Interviewer: The target is the self-protective colicin-like immunity protein from Actinomycetes: MVLAEMLRPPLDEFLTGELDDSVCAQLLTAIEQLQTGRRYFTYNAFNVLLDAELDTATVEDEFDVDRQTTVALNEFRTLLRFLKGS

The starting antibody Fv, numbered sequentially along each chain, is: VH: QVQLQQSGPRLVRPSQTLSLTCAISGDSDLDVQIYWSWIRQSPSRGLEWLGRTYLENNRSDDYAVSVKSRITVNPDTSRNQFTLQLNSVTPEDTALYYCARVRKEPGSSKFAFDYWGQGTLVTVSS VL: QSALTQPASVSGSPGQSITISCTGTSSTIGGQKAISWYQQHPDKAPKVLLYEVSKRPSGVSSRFSGSKSGNTASLTISGLQAEDQADYHCSSGPRDKIYVFGGGTKLTVL

Structure prediction before any mutation:
């Protein structure tokens, strides 16, 4: 499925290890409020960059920045909404 | 420019709680992550990182193992400051305490304390 | 006790070059990009000299350079000056300890 194709490390590790109702709501609110620029968050071993200019979301390993997954911002929003509904 | 100004008591009795405050002033970027830390220094142990907090998401899960059972680092976004609380202190906690900042840019290795407070010498003694 | 081992002291004469070592493991140094160096004068807070092994912040002299080989990071100070007399600390950011420091090195300029 398209969801499975987007689930690569470290994105899948973030989603399974750090995503709870609070983090999910925080990120969805940040996406809704993001008009320009970027927002950057830390969730333990992961960092999340929301970029309005590139229209992307990137999850990076905090301790090995070469490990990162970038997806379209709307795809990230859709993924978060799907997982919240679960 | 960023400035870190520390405050708090310099003498604490054994078994009490050590509390210090670090007030932040100056500009900060919106598109980077700022980590706020407490670090202490003693002749026997040198520099020792204690813990950090993140003002924006108010989540402080990272503490040094040596103090993890006794420490809390809390942000206070409304006053643009953060605090250290170290419970059940002993004379081994006597040290020069610093607050310090790490500025993390996306895609870079997180690493350097670029601004430091002036230091607070805390003595734990009867 | 320190996760990173530094010599306790080094010395040099004005105009010479000296190197301060910082030795750890593959997890603290060898595989790490998050390696920094700090200069600390007496009664002052530390000041960052290098980050990411060898990068200098704005305002730091090019006399300070850094390198890494195996599990040892090195700070080199060229053209020693009297004001370089200070304590020098290395640090790294390993996953399991977040931030660790070396024991520090006292540099004496003779």
């Amino acid at each position: 499925m398209v969801l499975a194709e987007m689930l690569r490390p470290p994105l899948d590790e973030f989603l399974t290890g750090e995503l709870d109702d609070s983090v999910c709501a925080q990120l969805l609110t940040a996406i809704e409020q993001l008009q320009t620029g970027r927002r950057y968050f830390t969730y333990n071993a992961f960092n999340v960059l929301l970029d309005a200019e590139l229209d992307t979301a990137t999850v990076e390993d905090e301790f090995d920045v070469d490990r990162q997954t970038t997806v379209a911002l709307n795809e990230f929003r859709t993924l978060l909404r799907f997982l919240k509904g679960s | 420019q960023v400035q870190l100004q520390q405050s708090g008591p310099r003498l604490v009795r054994p078994s009490q709680t050590l509390s210090l405050t670090c007030a932040i002033s100056g500009d900060s970027d919106l598109d980077v992550q700022i980590y706020w830390s407490w670090i202490r220094q003693s002749p026997s142990r040198g520099l020792e990182w204690l813990g950090r907090t993140y003002l924006e998401n108010n989540r402080s899960d990272d503490y040094a193992v040596s103090v993890k059972s006794r420490i809390t680092v809390n942000p206070d976004t409304s006053r643009n400051q953060f605090t250290l609380q170290l419970n059940s202190v002993t004379p081994e906690d006597t040290a020069l305490y610093y607050c310090a900042r790490v500025r993390k840019e996306p895609g870079s290795s997180k690493f350097a304390f670029d601004y430091w407070g002036q230091g607070t010498l805390v003595t734990v003694s009867s | 006790q320190s996760a990173l081992t530094q010599p306790a002291s080094v010395s040099g004469s004005p105009g010479q070059s000296i190197t301060i070592s910082c030795t750890g493991t593959s997890s603290t140094i060898g595989g790490q990009k998050a390696i920094s160096w700090y200069q600390q004068h007496p009664d002052k807070a530390p000041k960052v000299l290098l980050y990411e092994v060898s990068k200098r912040p704005s305002g730091v002299s090019s006399r300070f350079s850094g390198s890494k080989s195996g599990n040892t990071a090195s700070l080199t100070i060229s053209g020693l000056q009297a004001e370089d007399q200070a304590d020098y600390h290395c640090s790294s950011g390993p996953r399991d300890k977040i931030y660790v420091f070396g024991g520090g090195t006292k540099l004496t300029v003779l």

Designer: Every structure here, and every verdict on whether binding rises, falls or holds, is computed rather than measured.

Interviewer: So if I introduce heavy G107->E, in CDR-H3, does binding go down?

Designer: Yes, predicted binding drops. The backbone of heavy G107 hydrogen-bonds to target E60, whereas the glutamate variant cannot be placed reliably. Repulsion between two acids is a plausible cause, but only an inference. The starting design remains the parent, the best design so far.

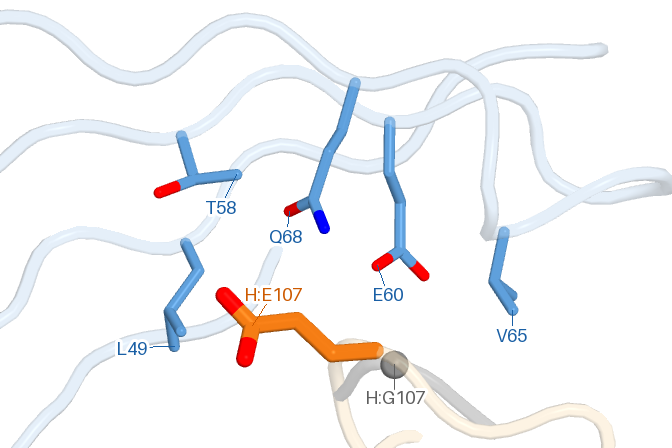
Heavy G107->E, with the old residue in gray, the new one in orange, and target L49, T58, E60, V65 and Q68 in blue. The close-ups each come from a single predicted structure, whose polar contacts are dashed; a bond that most other predictions lack is treated as absent in the text.

Interviewer: If heavy S108->R, next door, were the only difference from the parent, would binding remain the same?

Designer: Yes, it is predicted to stay about level. Serine and arginine both just graze target V65, so the added charge finds no steady partner. Elsewhere, heavy D31 stops resting against target R38. The parent stays.

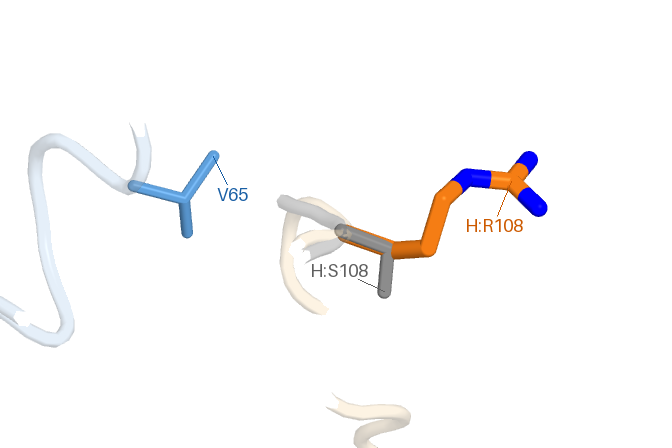
Heavy S108->R beside target V65.

Interviewer: Is it true that light R95->E, in CDR-L3, would leave binding unaffected?

Designer: Yes, essentially unaffected in the prediction. The arginine forms a salt bridge with target D61 and lies against target F63. Glutamate keeps neither contact, which suggests they add little net benefit here. The mutation is not kept.

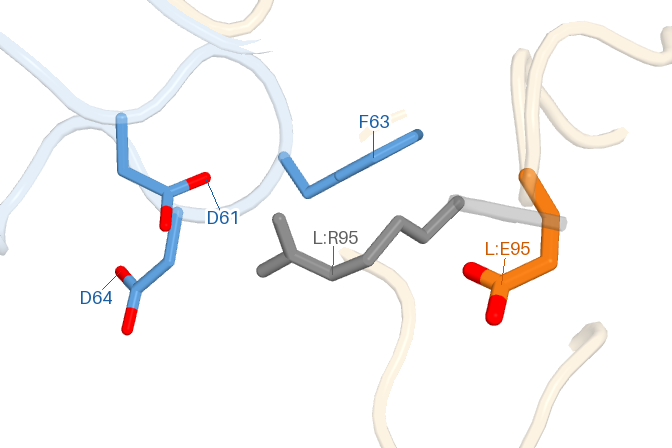
Light R95->E with target D61, F63 and D64.

Interviewer: Is the light R95->Y variant a stronger binder?

Designer: No, it is expected to bind about as well. Tyrosine gives up the bridge to target D61 and only brushes F63, while light K33 gains a salt bridge with target D64. That may compensate, though the glutamate result suggests little compensation is needed. Arginine stays.

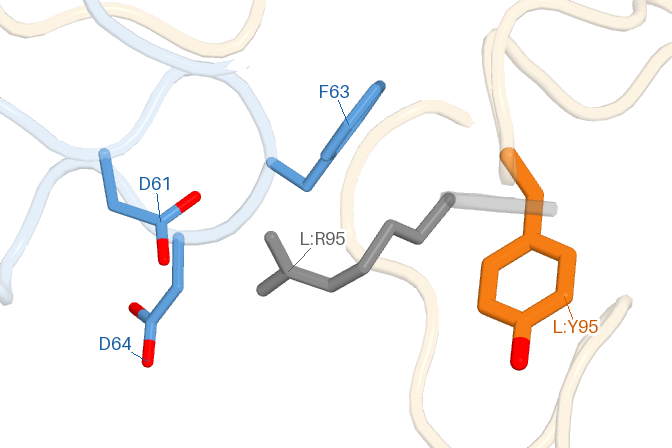
Light R95->Y with target D61, F63 and D64.

Interviewer: Do heavy E56->R and heavy D61->F, together in CDR-H2, undermine what the parent does well?

Designer: No, the pair keeps pace in predicted binding. Reversing the charge at heavy 56 removes a salt bridge with target R39, which appears dispensable. Heavy 61 has no lasting target contact as either aspartate or phenylalanine. Neither mutation is carried forward.

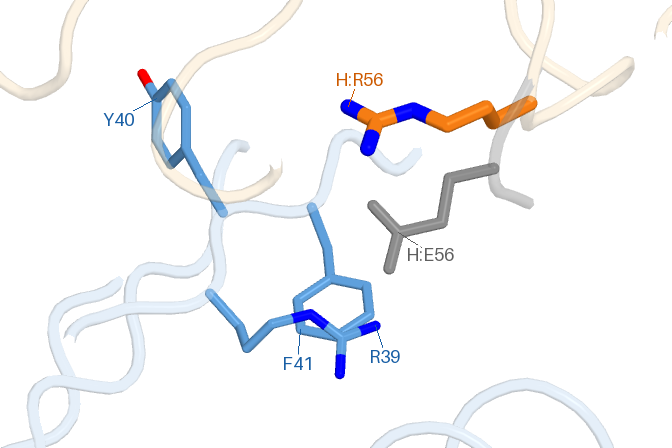
Heavy E56->R with target R39, Y40 and F41.

Interviewer: If I introduce heavy S109->F, in CDR-H3, does binding go down?

Designer: No, computed binding holds steady. Serine hardly reaches target V65, while phenylalanine spreads across D64, V65 and D66. Two of those are acidic, so the cost of shielding them from water may cancel the extra packing. The parent is unchanged.

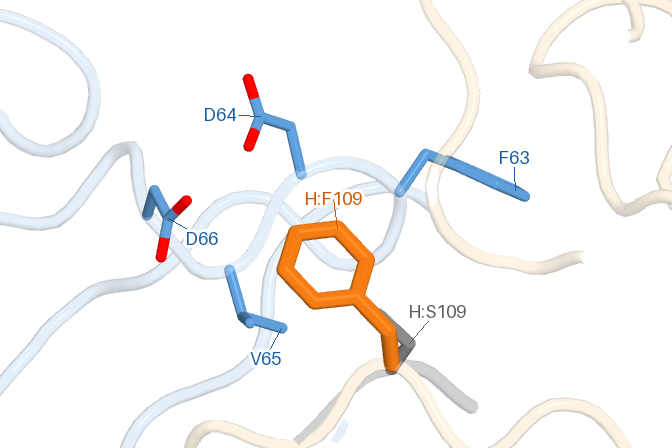
Heavy S109->F with target F63, D64, V65 and D66.

Interviewer: If heavy Y54->I, in CDR-H2, were the only difference, would binding remain the same?

Designer: No, it is predicted to increase greatly, and this variant becomes the parent. Both side chains sit against T42 on a target strand, and the salt bridge from heavy E56 to target R39 disappears. The contacts do not explain the gain, though a smaller aliphatic group may fit the strand more comfortably.

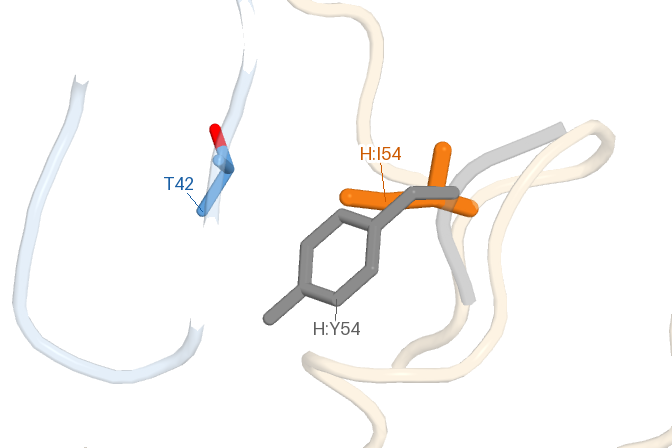
Heavy Y54->I beside target T42.

Interviewer: Is it true that heavy F111->R, in CDR-H3, would leave binding unaffected?

Designer: Yes, modelled binding hardly moves. Phenylalanine leans on target E62, whereas arginine forms a salt bridge with it and hydrogen-bonds to its backbone. However, heavy R52 loses its own bridge to E62, and heavy Y35 loses its packing against target T42. It looks like an even trade, and the parent stands.

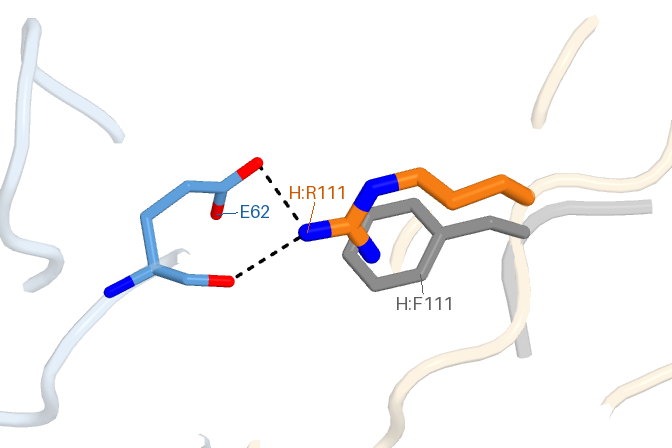
Heavy F111->R beside target E62.

Interviewer: Is the variant with heavy D31->S, in CDR-H1, and heavy G107->F a stronger binder?

Designer: No, it is predicted to bind about as well. Serine lies against target R38, as aspartate does. Phenylalanine preserves the backbone hydrogen bond to target E60 and adds packing with L49, T58 and Q68. A large ring can apparently fit, although one mutation could be masking the other's effect. Neither is kept.

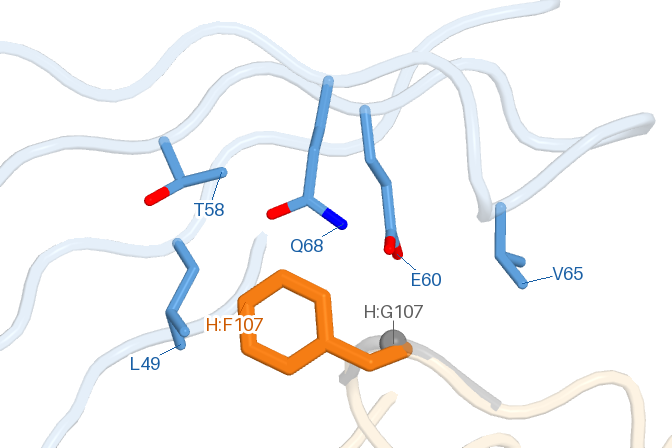
Heavy G107->F with target L49, T58, E60, V65 and Q68.

Interviewer: Do heavy E105->K, in CDR-H3, and light R95->L undermine what the parent does well?

Designer: Yes, predicted binding falls sharply. Heavy 105 only skims target Y40 with either side chain, and leucine loses what is, in this parent, a faint touch between light R95 and target F63. Such small changes do not explain the fall. Earlier tolerance at light 95 casts suspicion on the charge reversal, but this step cannot separate the two. Both are discarded.

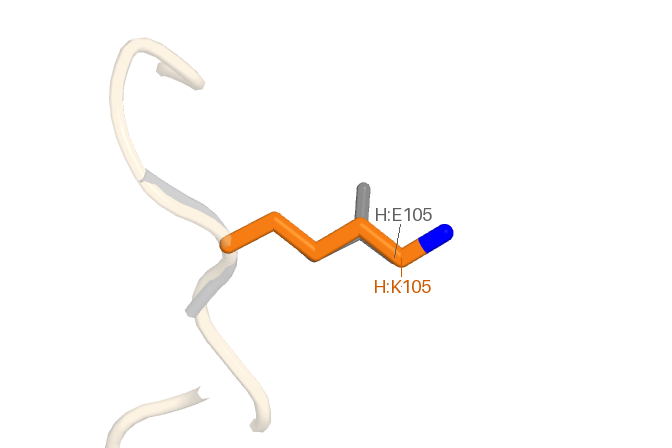
Heavy E105->K, with no target residue near enough to be drawn.

Interviewer: So if I introduce heavy D31->A and heavy V32->W, both in CDR-H1, does binding go down?

Designer: Yes, it drops steeply in the prediction. Alanine loses the packing against target R38, and tryptophan lacks even valine's slight contact with target Y40. Heavy L30 also loses its packing with target R39 and its backbone hydrogen bond with Y40. The pair seems to dislodge the loop from the strand, so the parent stays.

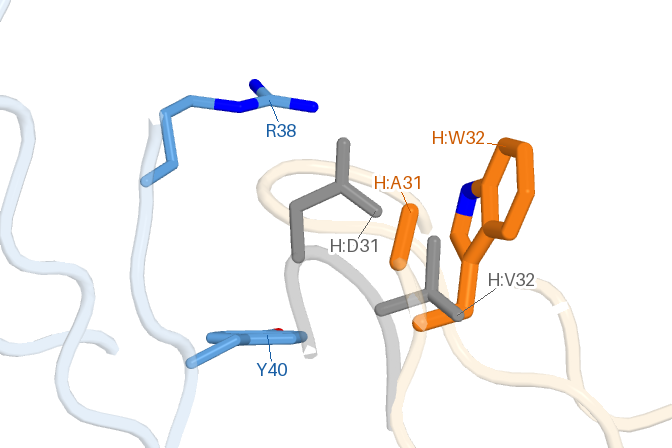
Heavy D31->A and V32->W with target R38 and Y40.

Interviewer: If heavy G107->I were the only difference, would binding remain the same?

Designer: No, a large decrease is predicted. The backbone bond to target E60 survives, but heavy Y35 loses its packing with target T42. Heavy R59 gains a salt bridge with target E18, while heavy D62 comes close to the similarly charged target E62. These scattered changes suggest a shifted binding position. Since phenylalanine is tolerated alongside heavy D31->S, isoleucine's branching near the backbone may matter more than size. Glycine stays.

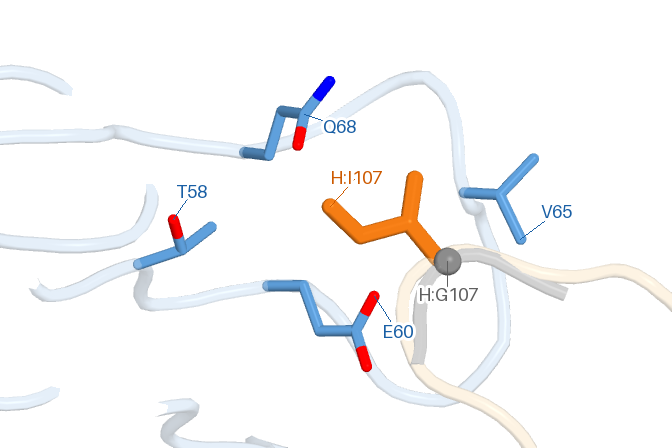
Heavy G107->I with target T58, E60, V65 and Q68.

Interviewer: Is it true that heavy N58->G, in CDR-H2, with heavy F111->R would leave binding unaffected?

Designer: No, computed binding rises greatly, and both mutations enter the parent. Asparagine has no stable target contact, while glycine lightly meets target Q26, F41, T42 and Y43. Arginine bridges to target E62 and rests against F63. Heavy N57 gains a hydrogen bond to target R39 and packing with F41, and heavy Y35 bonds to target N47, although heavy L30 lets go of target R39 and Y40.

Heavy F111->R alone makes little difference on the same parent, so the glycine seems necessary, acting alone or with the arginine. Its flexibility may let CDR-H2 settle against the target strand.

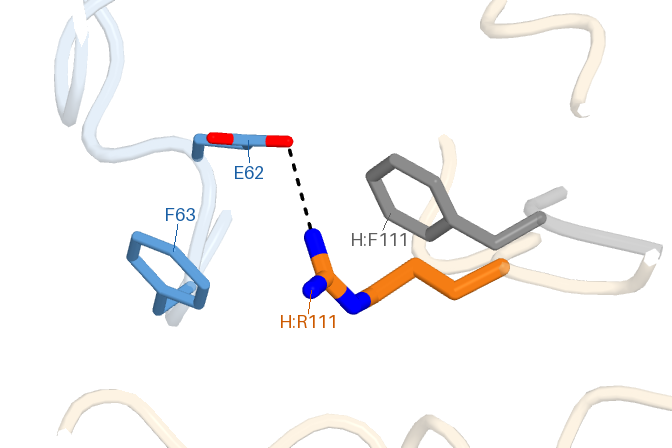
Heavy F111->R with target E62 and F63.

Interviewer: Is the heavy N57->G variant a stronger binder?

Designer: No, its expected binding is about the same. The contacts with target R39 and F41 vanish, but the backbone-to-backbone hydrogen bond with T42 persists. The backbone may matter more than the side chain at this CDR-H2 position. The parent keeps asparagine.

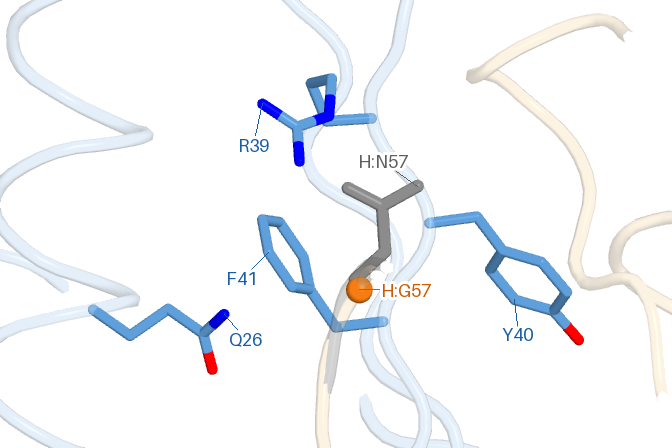
Heavy N57->G with target Q26, R39, Y40 and F41.

Interviewer: Does light P94->N, in CDR-L3, undermine what the parent does well?

Designer: No, it builds on it, with stronger predicted binding, and becomes the parent. Either residue only grazes target F63. Elsewhere, heavy K104 gains hydrogen bonds to target T42 and N47 and a salt bridge with E62, while heavy Y35 loses its bonds to the first two and heavy R52 its bridge to the third. The benefit is probably indirect, with one lysine taking over three polar partners.

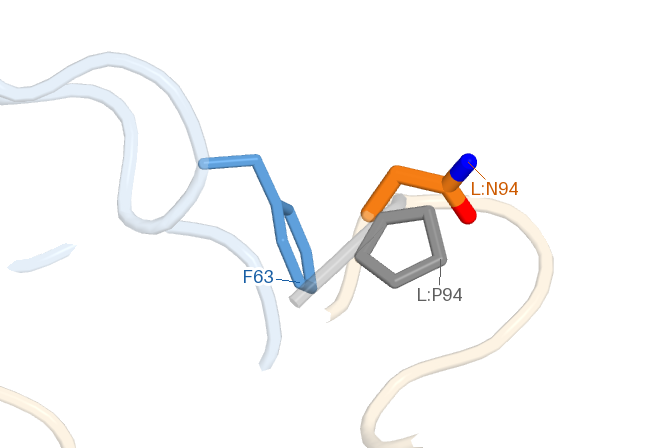
Light P94->N beside target F63.

Interviewer: If I introduce heavy P106->E, in CDR-H3, and light K33->H, in CDR-L1, does binding go down?

Designer: Yes, predicted binding drops a long way. In the parent, the proline nestles against target Y40 and L49, and the lysine pairs with target D66. The variant has no trustworthy modelled arrangement. Putting a charge on a hydrophobic patch could hurt, as could weakening a salt bridge, but the blame cannot be divided. Neither is kept.

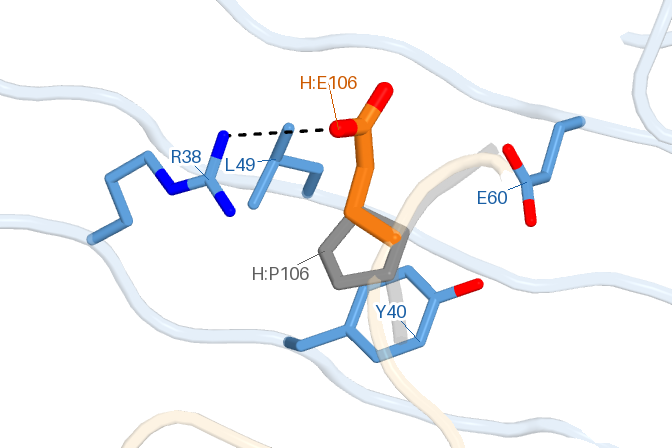
Heavy P106->E with target R38, Y40, L49 and E60.

Interviewer: If heavy D61->T, in CDR-H2, were the only difference, would binding remain the same?

Designer: Yes, it is predicted to remain much the same. In this parent, the backbone of heavy D61 hydrogen-bonds to N44 in a target loop, and threonine leaves only a glancing contact. That bond seems to contribute little. The parent stays.

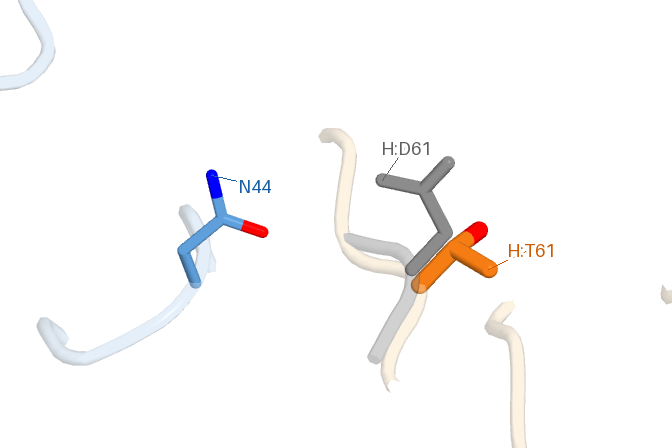
Heavy D61->T beside target N44.

Interviewer: Is it true that heavy R59->E, also in CDR-H2, would leave binding unaffected?

Designer: No, modelled binding drops. The backbone bond with target T42 holds, but the salt bridge with target D20 is lost, as is the bond from heavy D61 to target N44. Heavy R111 gains a hydrogen bond to the backbone of target E62, apparently too little to compensate. An acid is probably a poor neighbor for D20, and arginine stays.

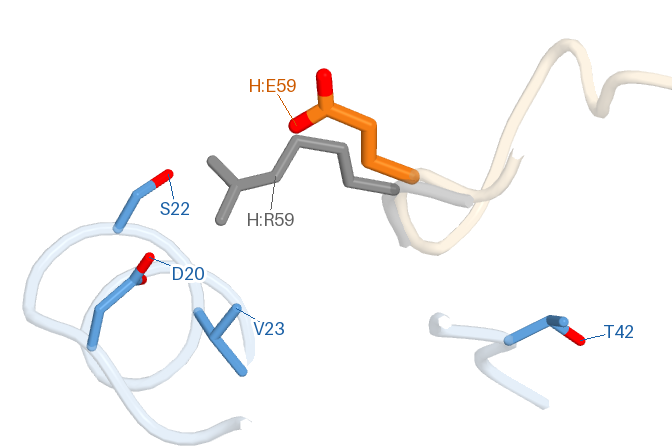
Heavy R59->E with target D20, S22, V23 and T42.

Interviewer: Which design ranks highest overall?

Designer: The one carrying heavy Y54->I, N58->G and F111->R with light P94->N, predicted to bind far better than the start and with a confidently modelled interface: VH: QVQLQQSGPRLVRPSQTLSLTCAISGDSDLDVQIYWSWIRQSPSRGLEWLGRTILENGRSDDYAVSVKSRITVNPDTSRNQFTLQLNSVTPEDTALYYCARVRKEPGSSKRAFDYWGQGTLVTVSS VL: QSALTQPASVSGSPGQSITISCTGTSSTIGGQKAISWYQQHPDKAPKVLLYEVSKRPSGVSSRFSGSKSGNTASLTISGLQAEDQADYHCSSGNRDKIYVFGGGTKLTVL

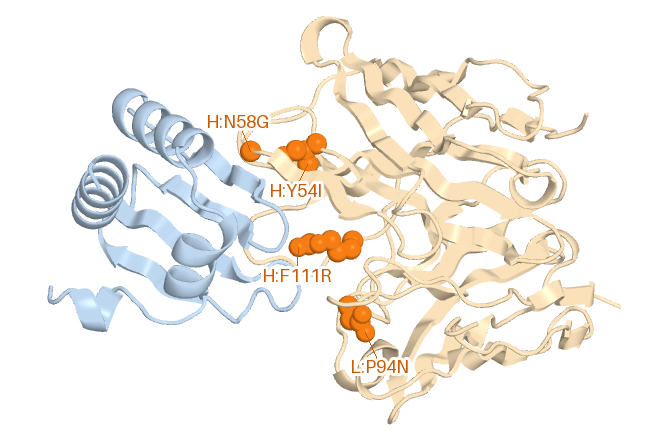
The final complex, with the target in pale blue, the binder in pale orange and side chains that differ from the start as orange spheres.

Interviewer: What does this target want from a binder?

Designer: The predictions favor a close fit along the target strand around Y40, F41 and T42. Heavy Q33 and Y35 lie against it, and the backbones of heavy N57 and R59 hydrogen-bond with T42. Nearby, they favor isoleucine over tyrosine at heavy 54, and glycine at heavy 58 in the company of heavy R111. In CDR-H3, heavy P106 covers target Y40 and L49, and glycine is the safest choice at heavy 107, whose backbone bonds to target E60.

They also favor positive side chains facing the target's acids: heavy R59 at D20, heavy K104 and R111 at E62, and possibly light K33 at D66. Asparagine at light 94 seems to help indirectly. Not every salt bridge matters, since those from light R95 and heavy E56 appear expendable, and extra bulk at heavy 108 or 109 brings no clear gain.

The predictions argue against an acid at heavy 59, and against glutamate or isoleucine at heavy 107. They also disfavor three pairs, each judged only as a pair: heavy D31->A with heavy V32->W, heavy E105->K with light R95->L, and heavy P106->E with light K33->H.